User: The target is a SiaC family regulatory phosphoprotein domain-containing protein from unclassified Candidatus Cloacimonadota: MEPYILTATKYTPYIELDLNMGTLKIIGDSYPENALELYQPLFTKIDVYFAEKIQILDIYLQIDYLNTSSSKMLIDFFTKLSEYFDKGNQISAIWKYPEDDEDYREQCMMFLEEAHFPYQLVGSAY

The starting minibinder has 82 residues: MTLAERRRRDREDAGVLFEEVIARARRGEATRSDRVLAAYYIWLAAQGARDAGDGERLRRLREDLAYARRVLGPHPRFLRRQ

Predicted structure:
Amino acid sequence: MEPYILTATKYTPYIELDLNMGTLKIIGDSYPENALELYQPLFTKIDVYFAEKIQILDIYLQIDYLNTSSSKMLIDFFTKLSEYFDKGNQISAIWKYPEDDEDYREQCMMFLEEAHFPYQLVGSAY
Amino acid sequence: MTLAERRRRDREDAGVLFEEVIARARRGEATRSDRVLAAYYIWLAAQGARDAGDGERLRRLREDLAYARRVLGPHPRFLRRQ
């Protein structure tokens, strides 16, 4: 199974889904013109992944800015991940953010407030 | 467009997006994520109101959040911890 890879652009993050390893990486800022077009193919693959059997997914996020439509897609995604976690899947997330951006930290906390899966918010320099 | 300009545009749309969540809730069509979405949209609008020094709008946004919690139900995790 080949990894699903989208190369970063000025407006969209690097995305790597490796279902053999059970990993998802999203790195970079997200302000696409069409967030549904960017994220829906990724989320569909993950929905299929969890439909067949109990699975493992370790998620790494390094996103410093999300426009409103990307934020909605991510909030919906975390809600769905919590449903998968409740069914017994092994899901975890690490979200690395710029340590000096307190407003962004609050936003990340809000997105994860109702998450059922274990997660870490990690402040990092630069 | 700069990061600050992008953030400003997002804040300008937040009120409309909040009203869309409330409309779904009134129709009985709220999703599980709508609780988080309502809070996020209010938080985003509040950032704009604080930047503008608009204390009256901040007061109204607090009322909007309280209303959203009544129609969408409390956030299960953080309200139970209080």

Where do they meet?

Advisor: The binder's first helix lies against target Y31, Y65, N67 and T68. Its second covers a helical surface where target I75, M110 and F111 sit among polar and charged residues. Every structure and outcome here comes from comparing computed predictions, not from measurement.

User: Each round builds on the parent, the best design so far. What does Y41F do?

Advisor: The modelled interaction gets weaker. Either ring, on the second helix, rests against target T68, so the contacts don't explain why removing the hydroxyl hurts.

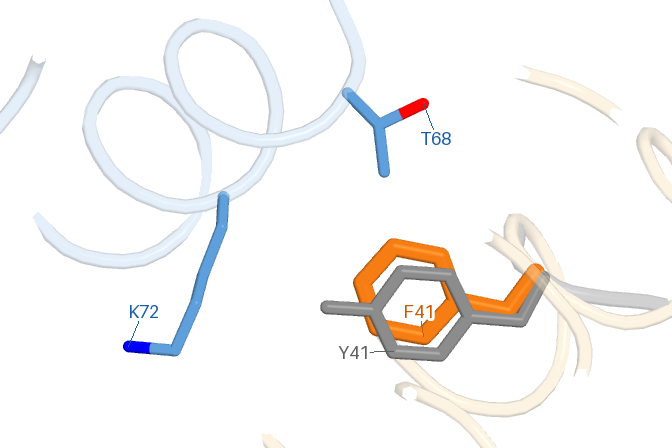
Y41F beside target T68 and K72, with the old side chain gray, the new orange and target residues blue. These views use one predicted model apiece and draw its polar contacts as dashes; the text counts only contacts that most of the models share.

User: And D10M+L17N?

Advisor: A large predicted loss, with no reliable placement of the binder. In the parent's first helix, D10 hydrogen-bonds to target Y65 and touches N67 and T68, while L17 grazes T68. Either swap could be responsible.

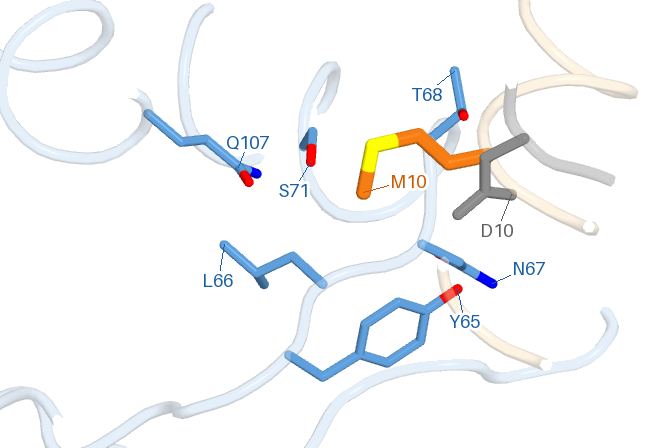
D10M, overlaid on the parent's pose, with target Y65, L66, N67, T68, S71 and Q107.

User: What about L44V+R81F?

Advisor: It is predicted to bind worse. Shortening L44 removes a glancing contact with target T68, and position 81 has no lasting contact either way. Elsewhere, binder W43 loses its hydrogen bond to target E106.

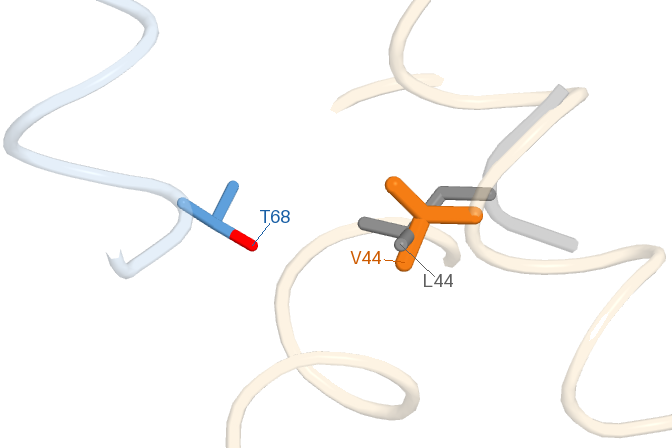
L44V beside target T68.

User: How does D10L+R77Y fare?

Advisor: This is expected to be a weaker binder. Leucine still touches target N67 and T68 but cannot hydrogen-bond to Y65. In the fourth helix, Y77 meets target M110, giving up arginine's contact with E114 and bond to the A115 backbone.

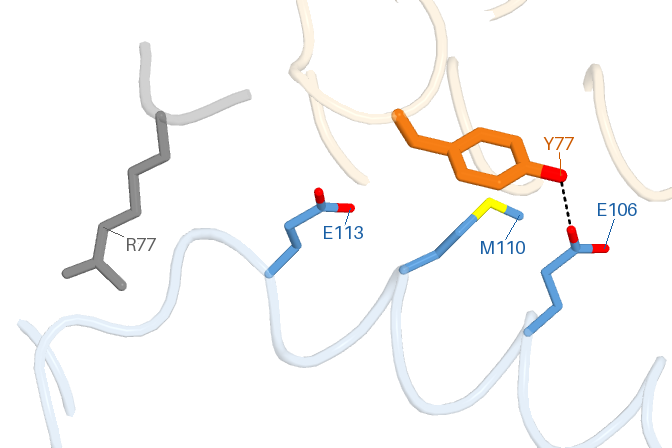
R77Y with target E106, M110 and E113, the parent overlaid on the new pose.

User: D10R alone?

Advisor: A predicted loss. Arginine forms a salt bridge with target D101 and touches Y104, but the binder shifts and the bond to target Y65 disappears. The new charge pair apparently cannot replace aspartate's contacts.

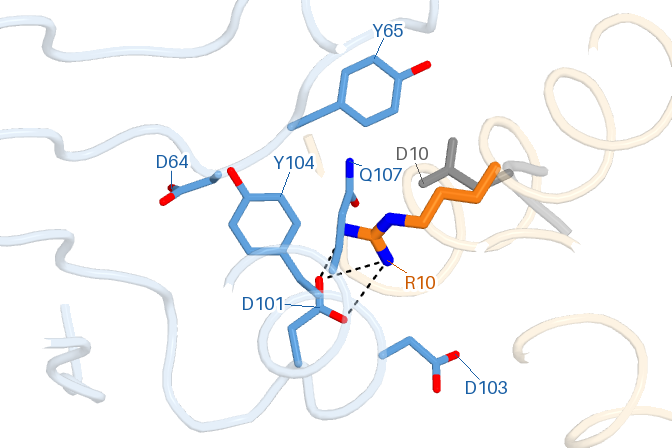
D10R with target D64, Y65, D101, D103, Y104 and Q107, the parent overlaid on the new pose.

User: What about R8K+W43F?

Advisor: The modelled interaction gets stronger, making this the parent. On the second helix, F43 keeps tryptophan's contacts with target E106, Q107 and M110, without the D103 contact or E106 hydrogen bond. The smaller ring may fit better, though R8K, which makes no stable contact, could contribute.

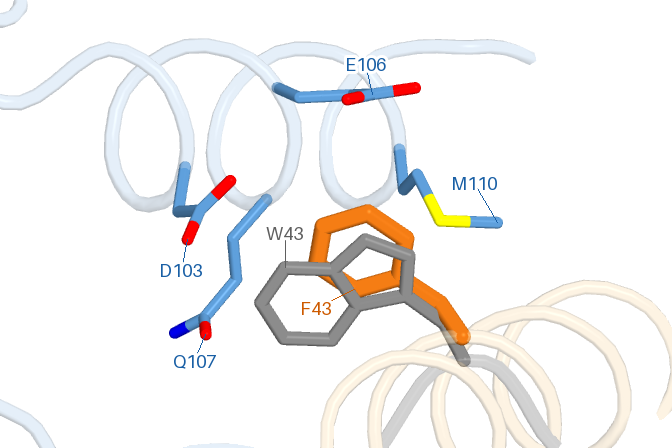
W43F among target D103, E106, Q107 and M110.

User: And L37E+Y41L?

Advisor: It is predicted to bind far worse, and its position becomes uncertain. Binder L37 lies against target K72 and I75 in the parent, while Y41 just brushes K72. A charge beside hydrophobic I75 is a plausible cause.

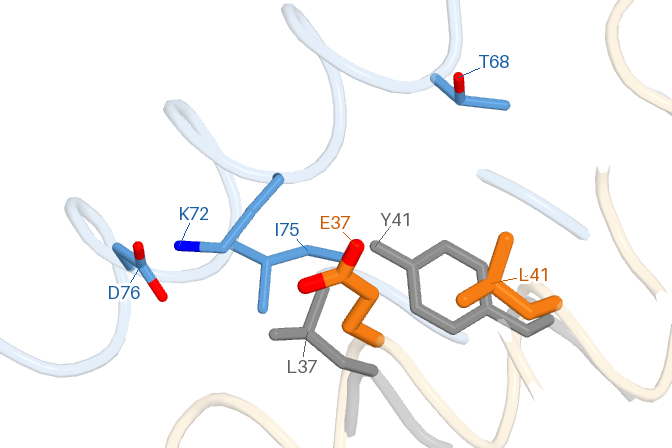
L37E+Y41L, overlaid on the parent's pose, with target T68, K72, I75 and D76.

User: What does F43W+F78A do?

Advisor: It brings a predicted loss. Tryptophan regains target D103 and the E106 hydrogen bond, while position 78 stays off the interface. An extra hydrogen bond is no guarantee of improvement.

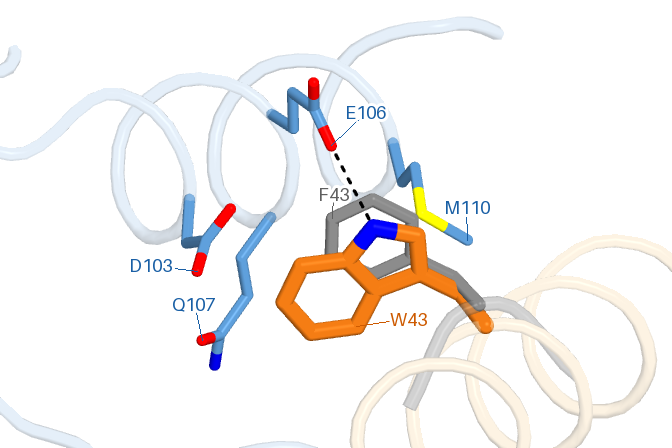
F43W among target D103, E106, Q107 and M110.

User: How about L37I+Q47R?

Advisor: Predicted binding is about unchanged, so the parent stays. Isoleucine preserves the nonpolar contact with target K72 and I75, and R47, like glutamine, touches target D103.

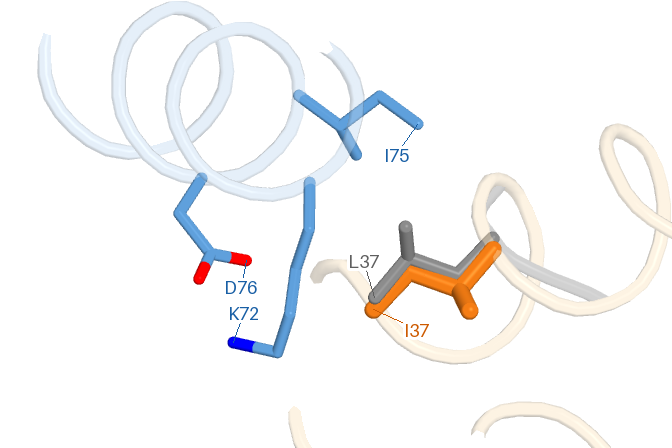
L37I beside target K72, I75 and D76.

User: And R32M+L37N?

Advisor: The modelled interaction gets much weaker, with no dependable pose. Methionine cannot keep the salt bridge from binder loop residue R32 to target E83, and asparagine puts a polar group where leucine meets target K72 and I75. Both may matter.

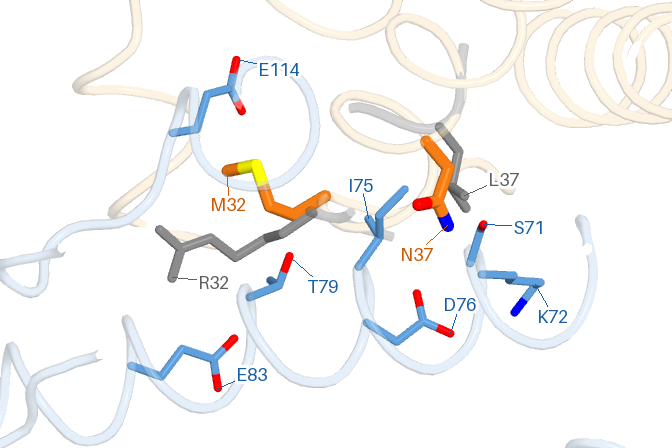
R32M+L37N, overlaid on the parent's pose, with target S71, K72, I75, D76, T79, E83 and E114.

User: Q47R by itself?

Advisor: A large predicted loss. Position 47 still touches target D103, while binder R7 leaves target Y65 and binder R6 pairs with target D29. These changes hardly explain the size, but L37I seems to have offset this swap earlier.

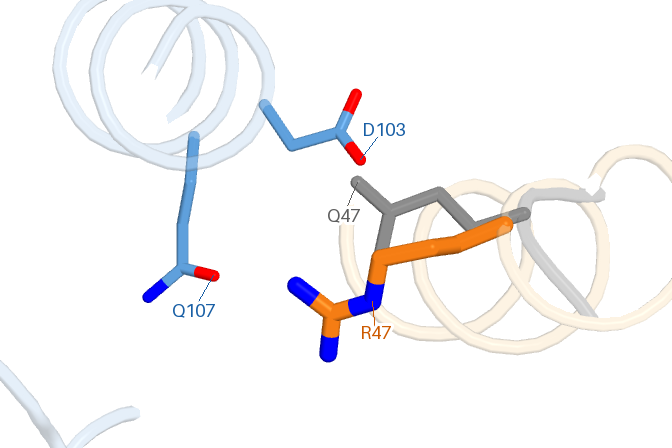
Q47R beside target D103 and Q107.

User: What about D10E+F78Y?

Advisor: This is expected to be a much weaker binder. Glutamate keeps the bond to target Y65 and adds an N67 contact and a T68 backbone bond, while Y78 grazes target E114. The contacts offer no clear reason.

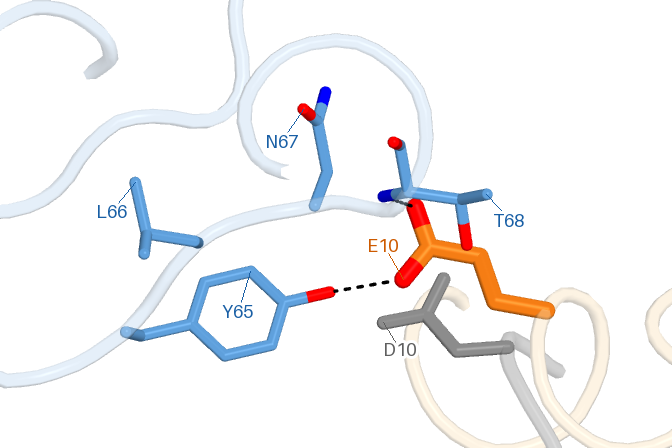
D10E beside target Y65, L66, N67 and T68.

User: And R26E?

Advisor: It is predicted to bind worse. Neither residue at this first-helix position holds a target contact. Added negative charge may be unwelcome near an acidic target surface, but that is conjecture.

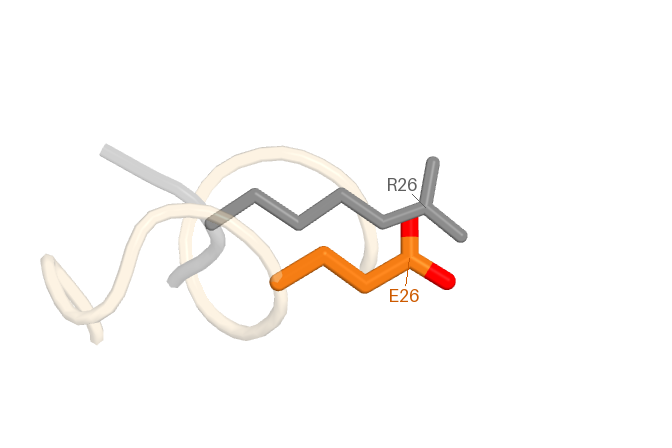
R26E, with no target residue near enough to draw.

User: What does F78A do alone?

Advisor: It gives a predicted gain and becomes the parent. Neither side chain at this fourth-helix position engages the target, so the effect is presumably indirect. This also points to tryptophan as the liability in F43W+F78A.

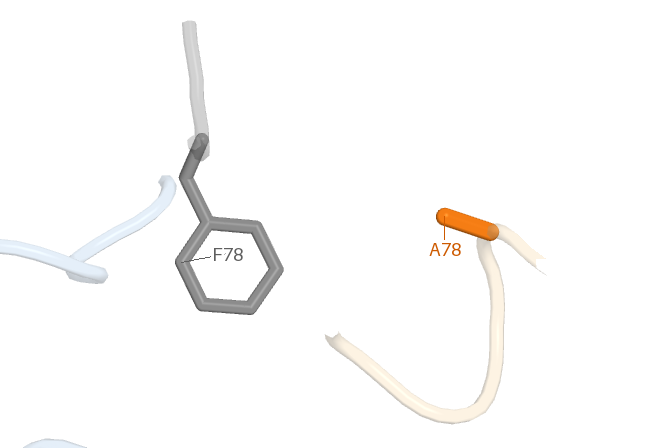
F78A, the parent overlaid on the new pose, with no target residue near enough to draw.

User: How does R6V+L17N fare?

Advisor: The modelled interaction gets far weaker, leaving no trustworthy pose. In the parent, R6 lies against target Y31 and Y65, and L17 against T68. Both rounds containing L17N go badly, casting suspicion on it without isolating it.

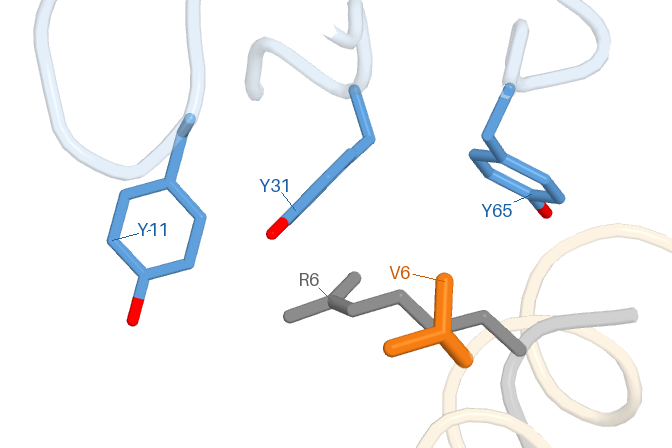
R6V near target Y11, Y31 and Y65.

User: And L3F+L37K?

Advisor: A large predicted loss, and the binder cannot be placed reliably. The parent's L3 touches target Y65, and its L37 meets K72 and I75. Every polar replacement at 37 has fared this way, though always alongside another swap.

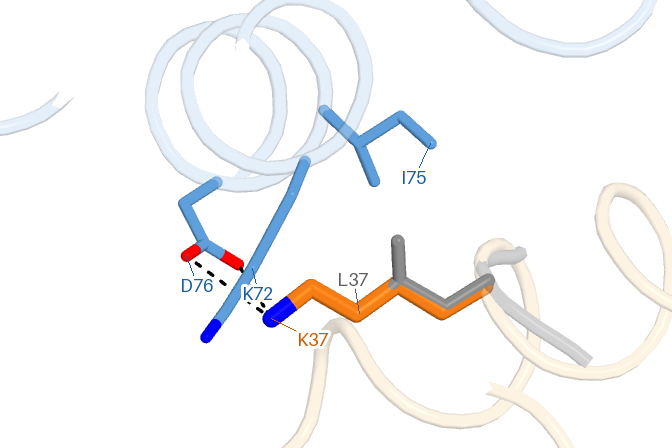
L37K beside target K72, I75 and D76.

User: What about L37I+H75E?

Advisor: It is predicted to bind worse. Isoleucine retains target K72 and I75, and binder loop position 75 has no persistent contact before or after. Since L37I seemed tolerated earlier, the new negative charge is the likelier cause.

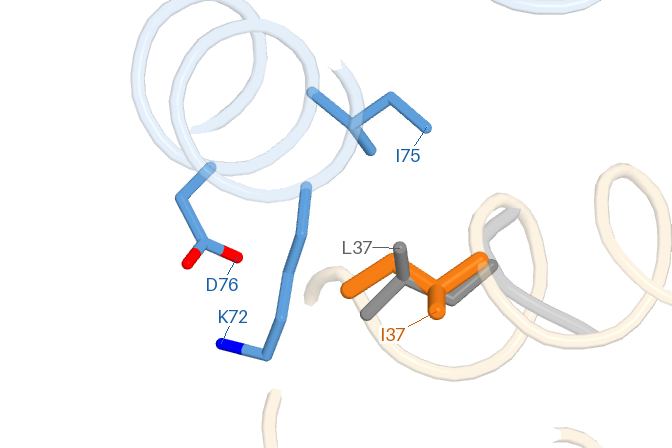
L37I beside target K72, I75 and D76.

User: And R6S+R32K?

Advisor: This is expected to be a stronger binder and becomes the parent. S6 keeps target Y31 and Y65 and adds side-chain and backbone hydrogen bonds to Y65. Binder R7's backbone also bonds to Y65, though its salt bridge to target D101 goes. K32 keeps the bridge to target E83 and touches T79. Small serine may let the helix settle closer, but neither swap is isolated.

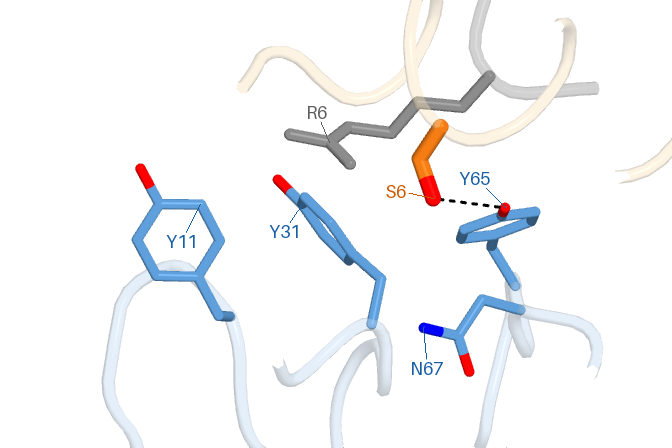
R6S near target Y11, Y31, Y65 and N67.

User: D10E by itself?

Advisor: The modelled interaction gets much weaker. Glutamate still bonds to target Y65 but loses the N67 contact and T68 backbone bond. The earlier D10E variant has both and also fares badly, so the longer side chain itself may fit poorly.

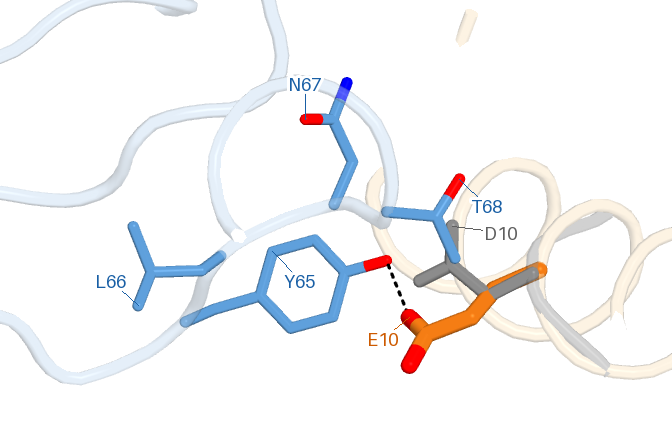
D10E beside target Y65, L66, N67 and T68.

User: Which design comes out best?

Advisor: The one carrying R6S+R8K+R32K+W43F+F78A, predicted to bind far better than the start, with a confidently modelled interface: MTLAESRKRDREDAGVLFEEVIARARRGEATKSDRVLAAYYIFLAAQGARDAGDGERLRRLREDLAYARRVLGPHPRALRRQ

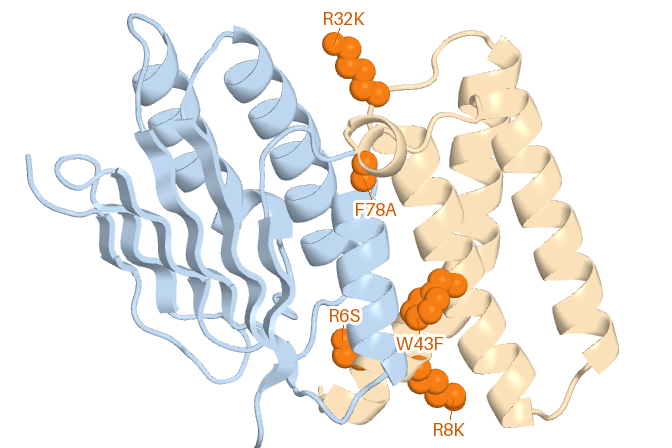
The final complex, target pale blue and binder pale orange, with side chains that differ from the start as orange spheres.

User: What does this target want from a binder?

Advisor: On the first helix, the predictions favor hydrogen bonds to target Y65 from S6, the R7 backbone and D10, flanked by nonpolar L3 and L17. Aspartate looks especially important at 10, where even glutamate is a large predicted loss.

On the second helix, they favor an aliphatic residue at 37 against target K72 and I75, phenylalanine over tryptophan at 43 beside target M110, and tyrosine over phenylalanine at 41. A positive residue at loop position 32 pairs with target E83. Binder S33 bonds to target D76 and T79, and binder Y40 bonds to S71 while touching I75 and F111, though neither is varied. Away from the interface, alanine is favored over phenylalanine at 78.

The predictions argue against replacing D10, against R26E or Q47R alone and, less certainly because the swaps come in pairs, against polar residues at 37 or asparagine at 17.